The binder covers a mostly helical surface of an LprI family lysozyme inhibitor from Pseudomonadaceae, along with two neighboring loops. It starts as an 83-residue minibinder. All structures and binding effects here are computational predictions, with no experimental measurement behind them.

Target sequence: MNTKEKTSIALLILALPLLGQATENPCTEIKVSQHVAQCAKYRKDKSDTLLNLTYKNTFEKIKIQYINHSKLSRQYTETLKTAQRAWLRLRDADCKLEAFQIEETAEAYQTTLDNCTTKLNYDRIKFLDEVTANI

Starting binder sequence: QSMTFEELVDLVAERAGISREEAEQKVEILARFLLPKGESPESRRFSPSQAEAILQAVEASGGNSERLEEFALLAAKIFRRDQ

Predicted structure:
Amino acid sequence: MNTKEKTSIALLILALPLLGQATENPCTEIKVSQHVAQCAKYRKDKSDTLLNLTYKNTFEKIKIQYINHSKLSRQYTETLKTAQRAWLRLRDADCKLEAFQIEETAEAYQTTLDNCTTKLNYDRIKFLDEVTANI
Amino acid sequence: QSMTFEELVDLVAERAGISREEAEQKVEILARFLLPKGESPESRRFSPSQAEAILQAVEASGGNSERLEEFALLAAKIFRRDQ
């Protein structure tokens, strides 16, 4: 149990509302090239957050379902970790492949990487949800 | 057959049927998005296929700046190929 988190309750409460209110969605209006890139990054960051949450929930669901079968639990979670690490490498390689013909220093390059990552993240989220759908 | 930024703006304004000011804004956004970091759109020339790609992105966006991103990404591969 982390007592520092309890003693910082007022700071956490203040930070959470302010951060949410300070975060502007850059996708609402595009007037300069930076807005295009910022919008893609915003969507990618949201998809990364959801992917990480989904992975964590998948991991915990396995741990709970196999609480009385510790060897199988470790084997299953190790298989999940191995699959996730391999998939992340494939995702990043595939997105670089998609962007290969684009000048690497142009805003279009990183935007293409971010949009590709977002698409693949949502596909992976669906897959992870399906892995444990019957648990 | 290459053209300057100013010639491209004029072409886009005429072909897309928009004001020169709007054409300049959209062409600058697209060119800055597509060009290597540090290159100024105003100081370079555009090949015929680069110019056509920018024109098509402006026309397909239909005055909707939110769709400009979609069509700019389609143009990005043409830009490098014709560098």

Each mutant is built on, and compared with, the best design so far, called the current lead. Edits are always made in the binder.

## Mutant 1

Q: Does Phe33→Asp sacrifice predicted binding strength?

A: Yes, predicted strength falls. In helix 2, Phe33 rests against target Val36, Glu107, Ala108 and Thr111, and its backbone hydrogen-bonds to those of Glu107 and Ala108. The mutant has no reliable pose. A charge probably suits this largely nonpolar patch poorly, especially beside an acidic residue.

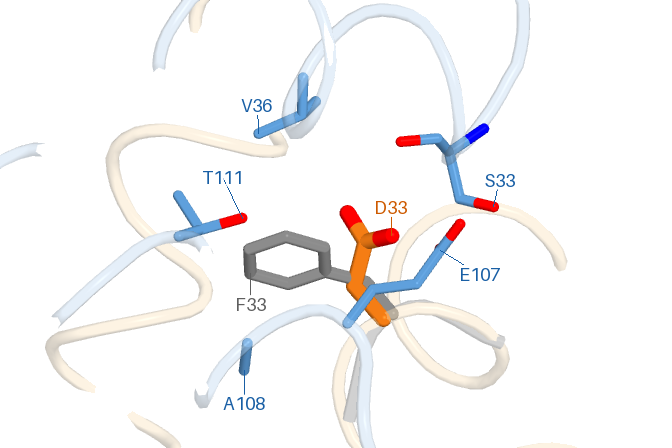
Phe33→Asp is overlaid on the earlier pose near target Val36, Glu107, Ala108 and Thr111, with the old side chain gray, the new one orange and target residues blue. In every panel, a dashed line is a polar contact in that particular model; the text counts only contacts that most of the models share.

## Mutant 2

Q: Does Phe33→Trp + Lys37→Tyr reduce the binder's modelled affinity?

A: Yes, modelled affinity seems to decrease. Loop residue Lys37 normally touches target Thr105 and hydrogen-bonds to it through its backbone. No dependable pose emerges. Tryptophan may crowd the phenylalanine's site, or tyrosine may disturb the loop, but the two effects cannot be separated.

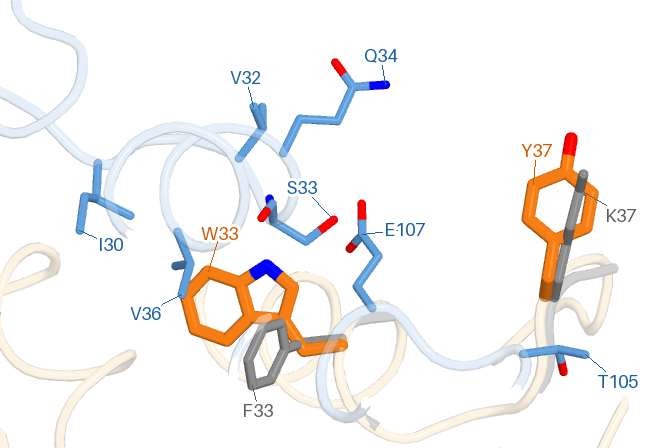
Phe33→Trp + Lys37→Tyr is overlaid on the earlier pose near target Ser33, Val36, Thr105 and Glu107.

## Mutant 3

Q: Is Leu34→Val predicted to make the binder bind better?

A: Yes, predicted binding goes up, and this mutant becomes the current lead. Leu34, in helix 2, only grazes target Ala106 and Ala108, and valine grazes just Ala106. Elsewhere, binder Leu68 gains target Lys31 and Val32, binder Phe33 trades target Val36 for Ser33, and binder Ile29 loses target Lys31. The smaller side chain may help indirectly, by letting the binder settle differently.

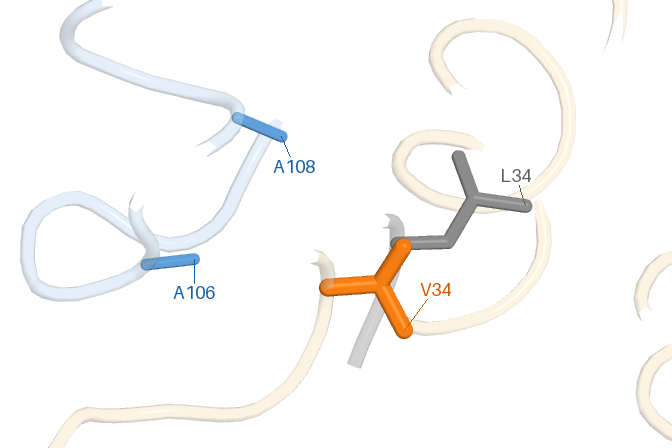
Leu34→Val is shown beside target Ala106 and Ala108.

## Mutant 4

Q: Is the computed effect of Phe71→Tyr on affinity enhancing, neutral or detrimental?

A: Neutral, and the edit is not kept. Neither ring at this helix 4 position makes lasting contact with the target, so the added hydroxyl probably has little to influence.

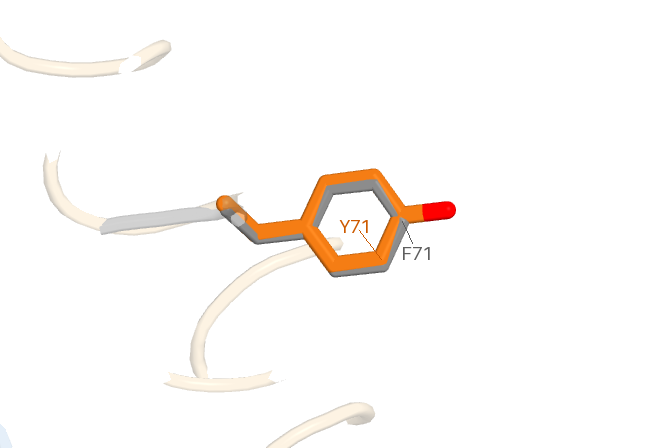
Phe71→Tyr is shown with no target residue close enough to draw.

## Mutant 5

Q: Does Lys37→Ser + Glu39→Ser sacrifice expected binding strength?

A: Yes, expected strength drops sharply. The mutant cannot be placed with confidence. Of these two loop residues, only Lys37 has a steady partner, target Thr105. Shortening it is the likelier cause, though Glu39 could help shape the loop.

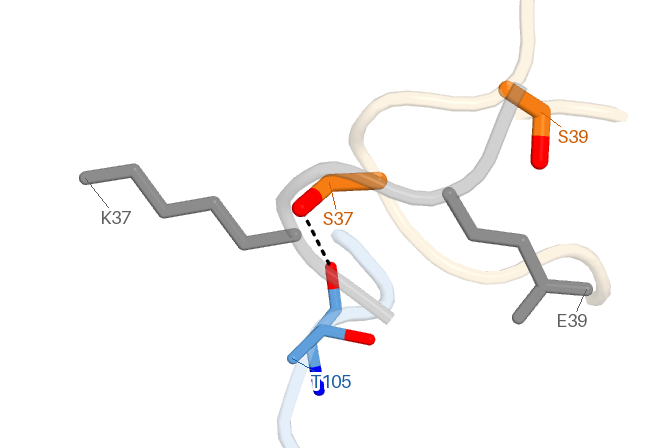
Lys37→Ser + Glu39→Ser is shown with target Thr105.

## Mutant 6

Q: Does Glu42→Gln reduce predicted affinity for the target?

A: No, predicted affinity seems steady, and the current lead stands. This loop position has no consistent target partner before or after the edit, which probably explains why its charge is dispensable.

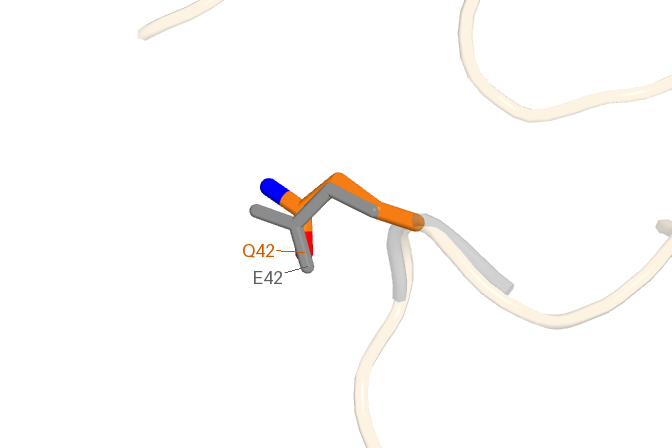
Phe-free loop edit Glu42→Gln is shown with no target residue within drawing range.

## Mutant 7

Q: Does Phe33→Gly improve modelled binding?

A: No, the binder is modelled to bind much worse. Glycine removes the ring that covers target Ser33, Glu107, Ala108 and Thr111, and no trustworthy pose remains. The patch is presumably left bare, and glycine's flexibility may also loosen helix 2.

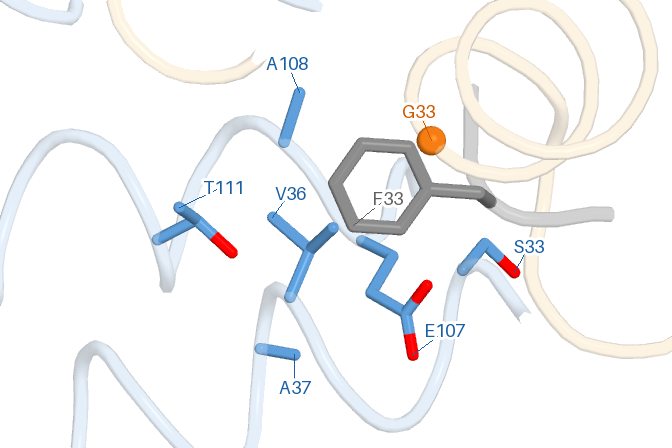
Phe33→Gly is shown among target Ser33, Glu107, Ala108 and Thr111.

## Mutant 8

Q: Is Phe33→Tyr predicted to be enhancing, neutral or detrimental to affinity?

A: Detrimental. Tyrosine keeps the contacts with target Ser33, Glu107 and Ala108, but hydrogen-bonds to Thr111 instead of packing against it. Binder Lys37 also loses its bond to the backbone of target Thr105. Nonpolar contact with Thr111 appears to be worth more here than the new hydrogen bond.

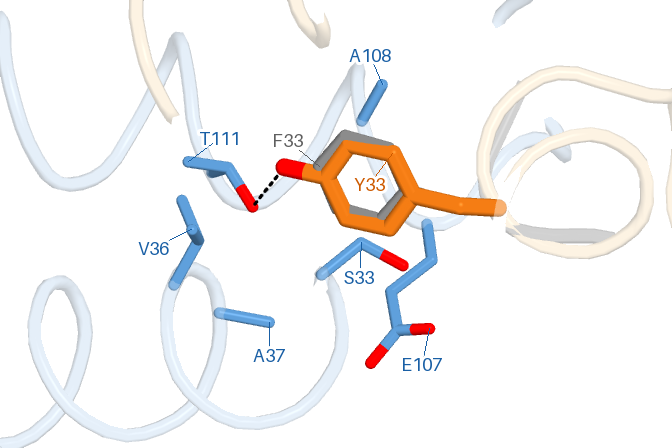
Phe33→Tyr is shown among target Ser33, Glu107, Ala108 and Thr111.

## Mutant 9

Q: Does Pro36→Ala sacrifice computed binding strength?

A: No, computed strength is preserved, though the edit is not adopted. Alanine touches target Glu103 as the loop proline does. Binder Lys37 loses part of its hold on target Thr105 and binder Leu68 leaves target Lys31, while binder Ile29 gains target Ser33. A small side chain seems sufficient, and these shifts apparently cost little.

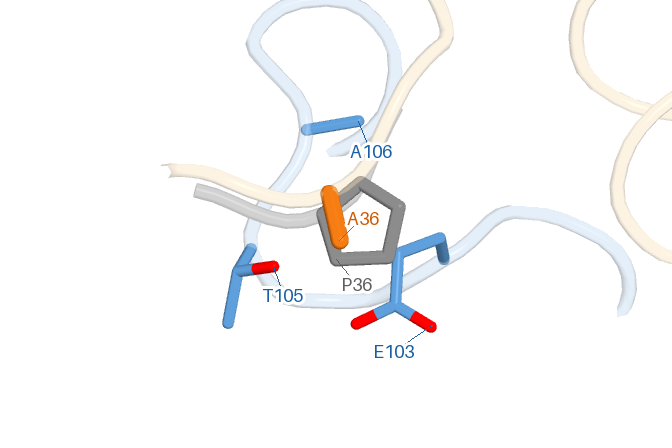
Pro36→Ala is shown near target Glu103, Thr105 and Ala106.

## Mutant 10

Q: Does Lys77→Arg reduce the binder's expected affinity?

A: No, expected affinity holds about level, so lysine stays. In helix 4, Lys77 lies against target Gln101 and Ile102. Arginine keeps Ile102 and hydrogen-bonds to the backbone of target Glu98, while binder Arg80 gains a salt bridge to target Glu103. Such polar contacts may add little because they compete with water.

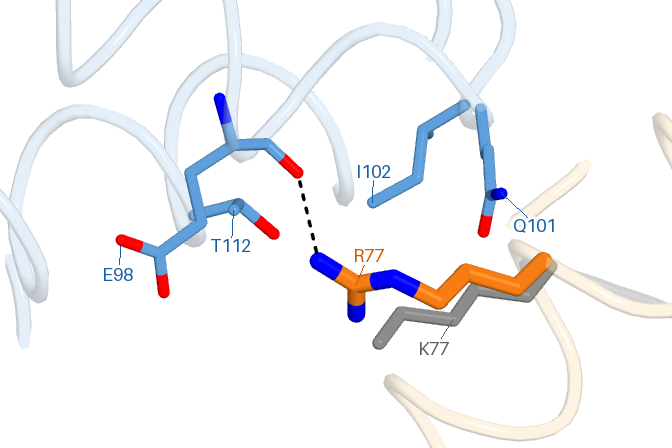
Lys77→Arg is shown near target Glu98, Gln101 and Ile102.

## Mutant 11

Q: Does Glu69→Val + Arg80→Gly make for better predicted binding?

A: Yes, predicted binding rises, and both helix 4 edits enter the current lead. Glu69 touches target Val36, forms a salt bridge with Arg43 and hydrogen-bonds to Asn115. Valine gives up the polar links and nestles against Val36 and Cys39. Arg80 bonds to the backbone of target Phe100 and Ile102, whereas glycine merely brushes Gln101.

Binder Ile29 gains target Lys31 and Ser33, and binder Phe33 returns from target Ser33 to Val36, while binder Leu68 loses target Lys31 and Val32. Better nonpolar packing may outweigh the lost bonds, but neither edit can be credited alone.

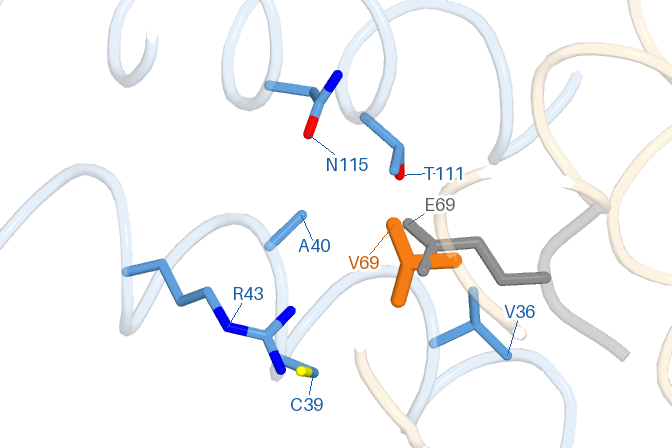
Glu69→Val is shown near target Val36, Cys39, Arg43 and Asn115.

## Mutant 12

Q: How does Phe33→Asn + Leu35→Phe affect modelled affinity: is it enhancing, neutral or detrimental?

A: Strongly detrimental. No credible pose is found. Small, polar asparagine replaces a ring that now also reaches target Ala37, while loop residue Leu35 only skims target Ala106. Losing the ring is the likelier cause, although added bulk at position 35 may contribute.

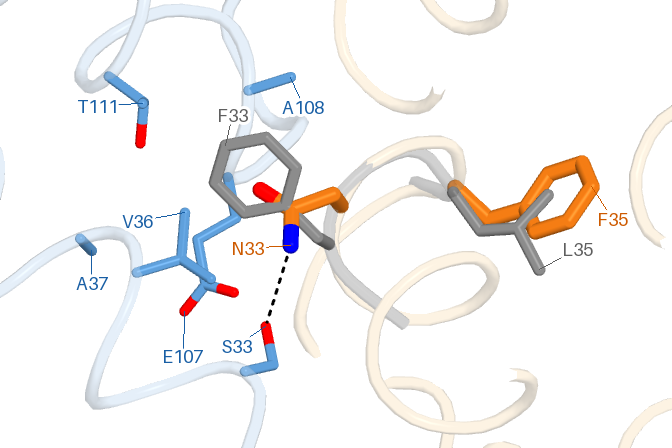
Phe33→Asn + Leu35→Phe is shown near target Val36, Ala37, Glu107, Ala108 and Thr111.

## Mutant 13

Q: Does Pro36→Trp cost the binder predicted strength?

A: Yes, a great deal of predicted strength is lost. Tryptophan still touches target Glu103, but binder Lys37 loses a hydrogen bond from its backbone to target Thr105. Since alanine is tolerated here, bulk that displaces the loop is a plausible reason.

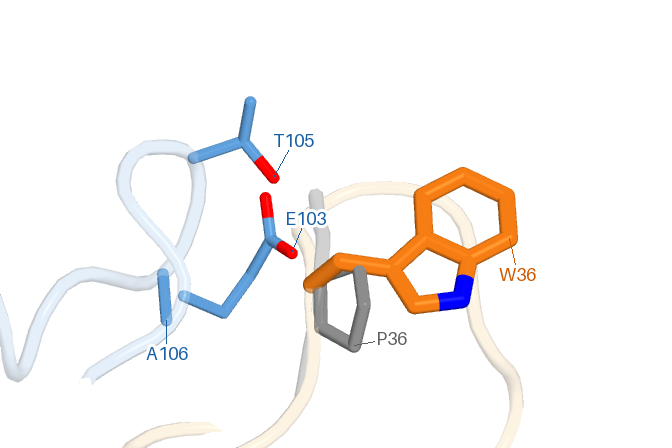
Pro36→Trp is shown near target Glu103, Thr105 and Ala106.

## Mutant 14

Q: Does Phe33→Ile reduce computed affinity?

A: Yes, computed affinity seems to decline. Isoleucine touches target Ser33, Val36 and Ala108 but no longer packs against Ala37, Glu107 or Thr111. Binder Lys37 also loosens its hold on target Thr105, and new helix 4 contacts with target Ala108 and Gln101 do not compensate. A branched side chain apparently cannot cover what the flat ring does.

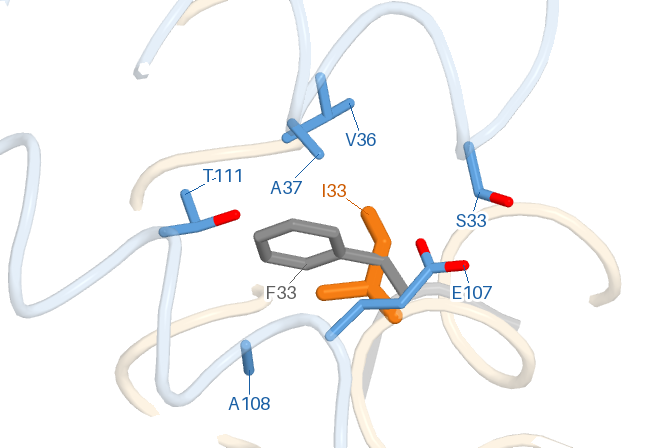
Phe33→Ile is shown among target Ser33, Val36, Glu107, Ala108 and Thr111.

## Mutant 15

Q: Is Val69→Pro expected to make the binder bind better?

A: No, it is expected to bind far worse. Proline keeps target Val36 but loses Cys39. Binder Ile29 leaves target Lys31 and Val32, and binder Ser65 loses its bond to the backbone of target Cys27, although contacts form further along helix 4. Proline lacks a backbone amide hydrogen and may distort that helix.

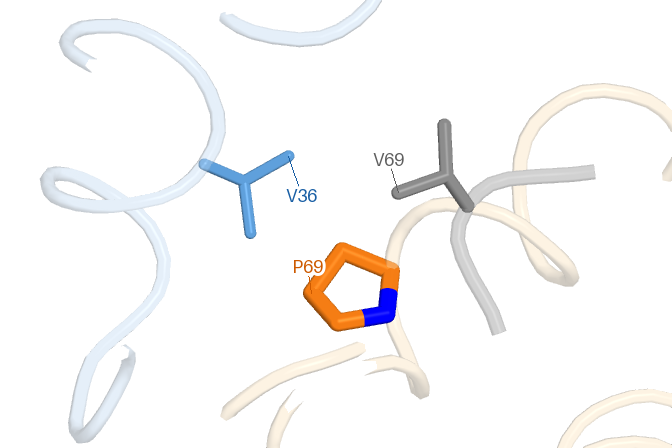
Val69→Pro is shown beside target Val36, with the old binder laid onto the new pose.

## Mutant 16

Q: Classify the predicted effect of Leu68→Phe on affinity: enhancing, neutral or detrimental?

A: Strongly enhancing, making this mutant the current lead. Both side chains reach from helix 4 to target Ile30, which binder Ile29 now also touches. Binder Ser65 moves its packing and hydrogen bond from target Cys27 to Thr28, and binder Ala76 loses target Ile102. The broader ring probably completes a hydrophobic cluster around Ile30.

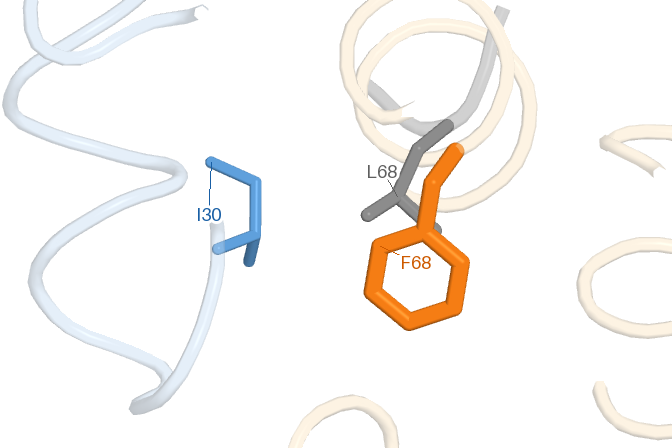
Leu68→Phe is shown against target Ile30.

## Mutant 17

Q: Does Glu66→Gln sacrifice modelled binding strength?

A: Yes, modelled strength decreases. Glu66, in helix 4, leans on target Cys27, while glutamine finds no stable partner. Binder Ser65 also stops packing against target Thr28. The negative charge may help position this end of the helix, but the contacts do not show how.

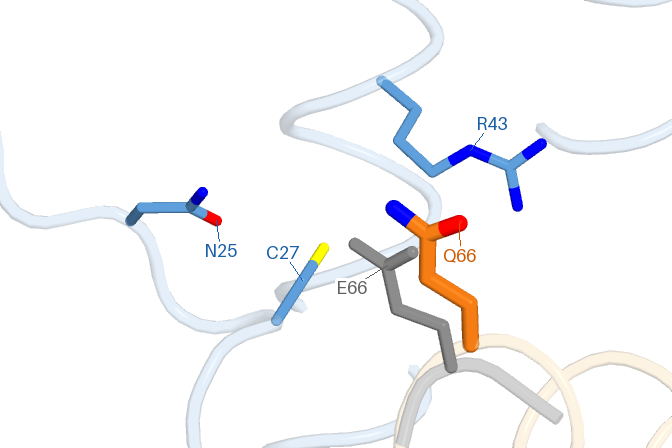
Glu66→Gln is shown near target Asn25, Cys27 and Arg43.

## Mutant 18

Q: Does Phe33→Leu reduce the binder's predicted affinity?

A: Yes, predicted affinity falls steeply. Leucine retains target Val36, Glu107 and Ala108 but misses Thr111. An extra backbone bond to Glu107 and a contact between binder Lys77 and target Ile102 do not make up for it. Tyrosine and isoleucine also lose the packing against Thr111, suggesting that it matters, though this alone does not explain why leucine fares so poorly.

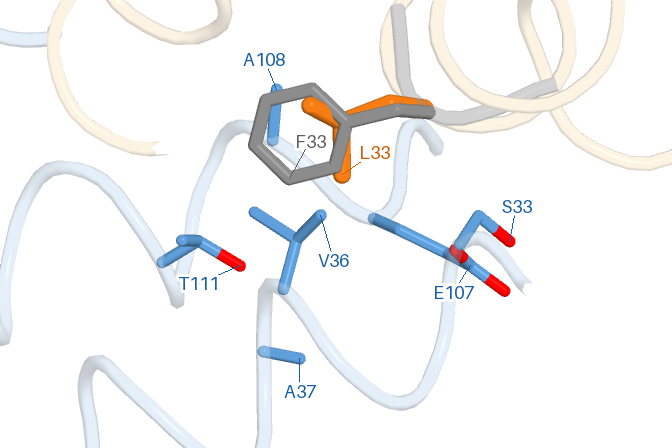
Phe33→Leu is shown among target Val36, Glu107, Ala108 and Thr111.

## What this target wants

The best design is mutant 16, carrying Leu34→Val + Leu68→Phe + Glu69→Val + Arg80→Gly. It is predicted to bind far better than the start, with a confidently modelled interface.

Final binder sequence: QSMTFEELVDLVAERAGISREEAEQKVEILARFVLPKGESPESRRFSPSQAEAILQAVEASGGNSERFVEFALLAAKIFGRDQ

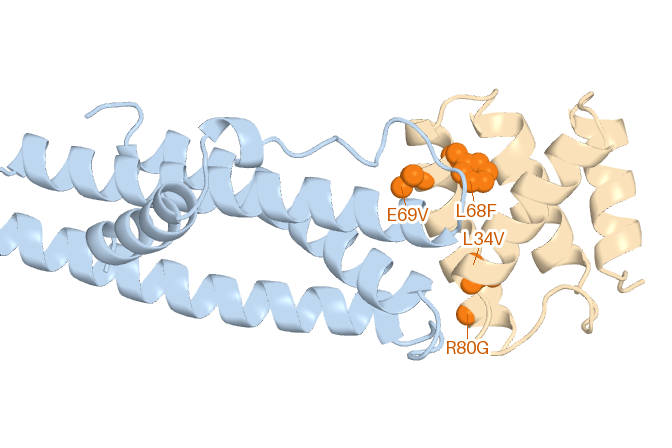
The whole final complex is shown with the target pale blue, the binder pale orange and side chains that differ from the start as orange spheres.

The predictions favor two nonpolar anchors. One is binder Phe33, spanning target Val36, Glu107, Ala108 and Thr111, where every replacement tried fares worse, alone or paired. The other gathers binder Ile29, Phe68 and Val69 around target Ile30, with an aromatic ring preferred at 68 and the valine extending to target Val36 and Cys39. Nearby in the binder, valine is favored over leucine at 34.

Around these anchors, the predictions favor a compact residue at binder position 36, Lys37 against target Thr105, and Ser65 and Glu66 beside target Thr28 and Cys27. Binder Leu73 covers target Thr111 and Asn115, and Lys77 forms a salt bridge with target Glu98, though it sits near the like charge of target Lys119.

Conservative changes at binder positions 42, 71 and 77 make little computed difference. The changes to avoid are replacing Phe33, adding bulk at 36, putting proline at 69 and swapping Glu66 for glutamine. Extra hydrogen bonds do not reliably raise predicted affinity, and close nonpolar fit appears to matter more.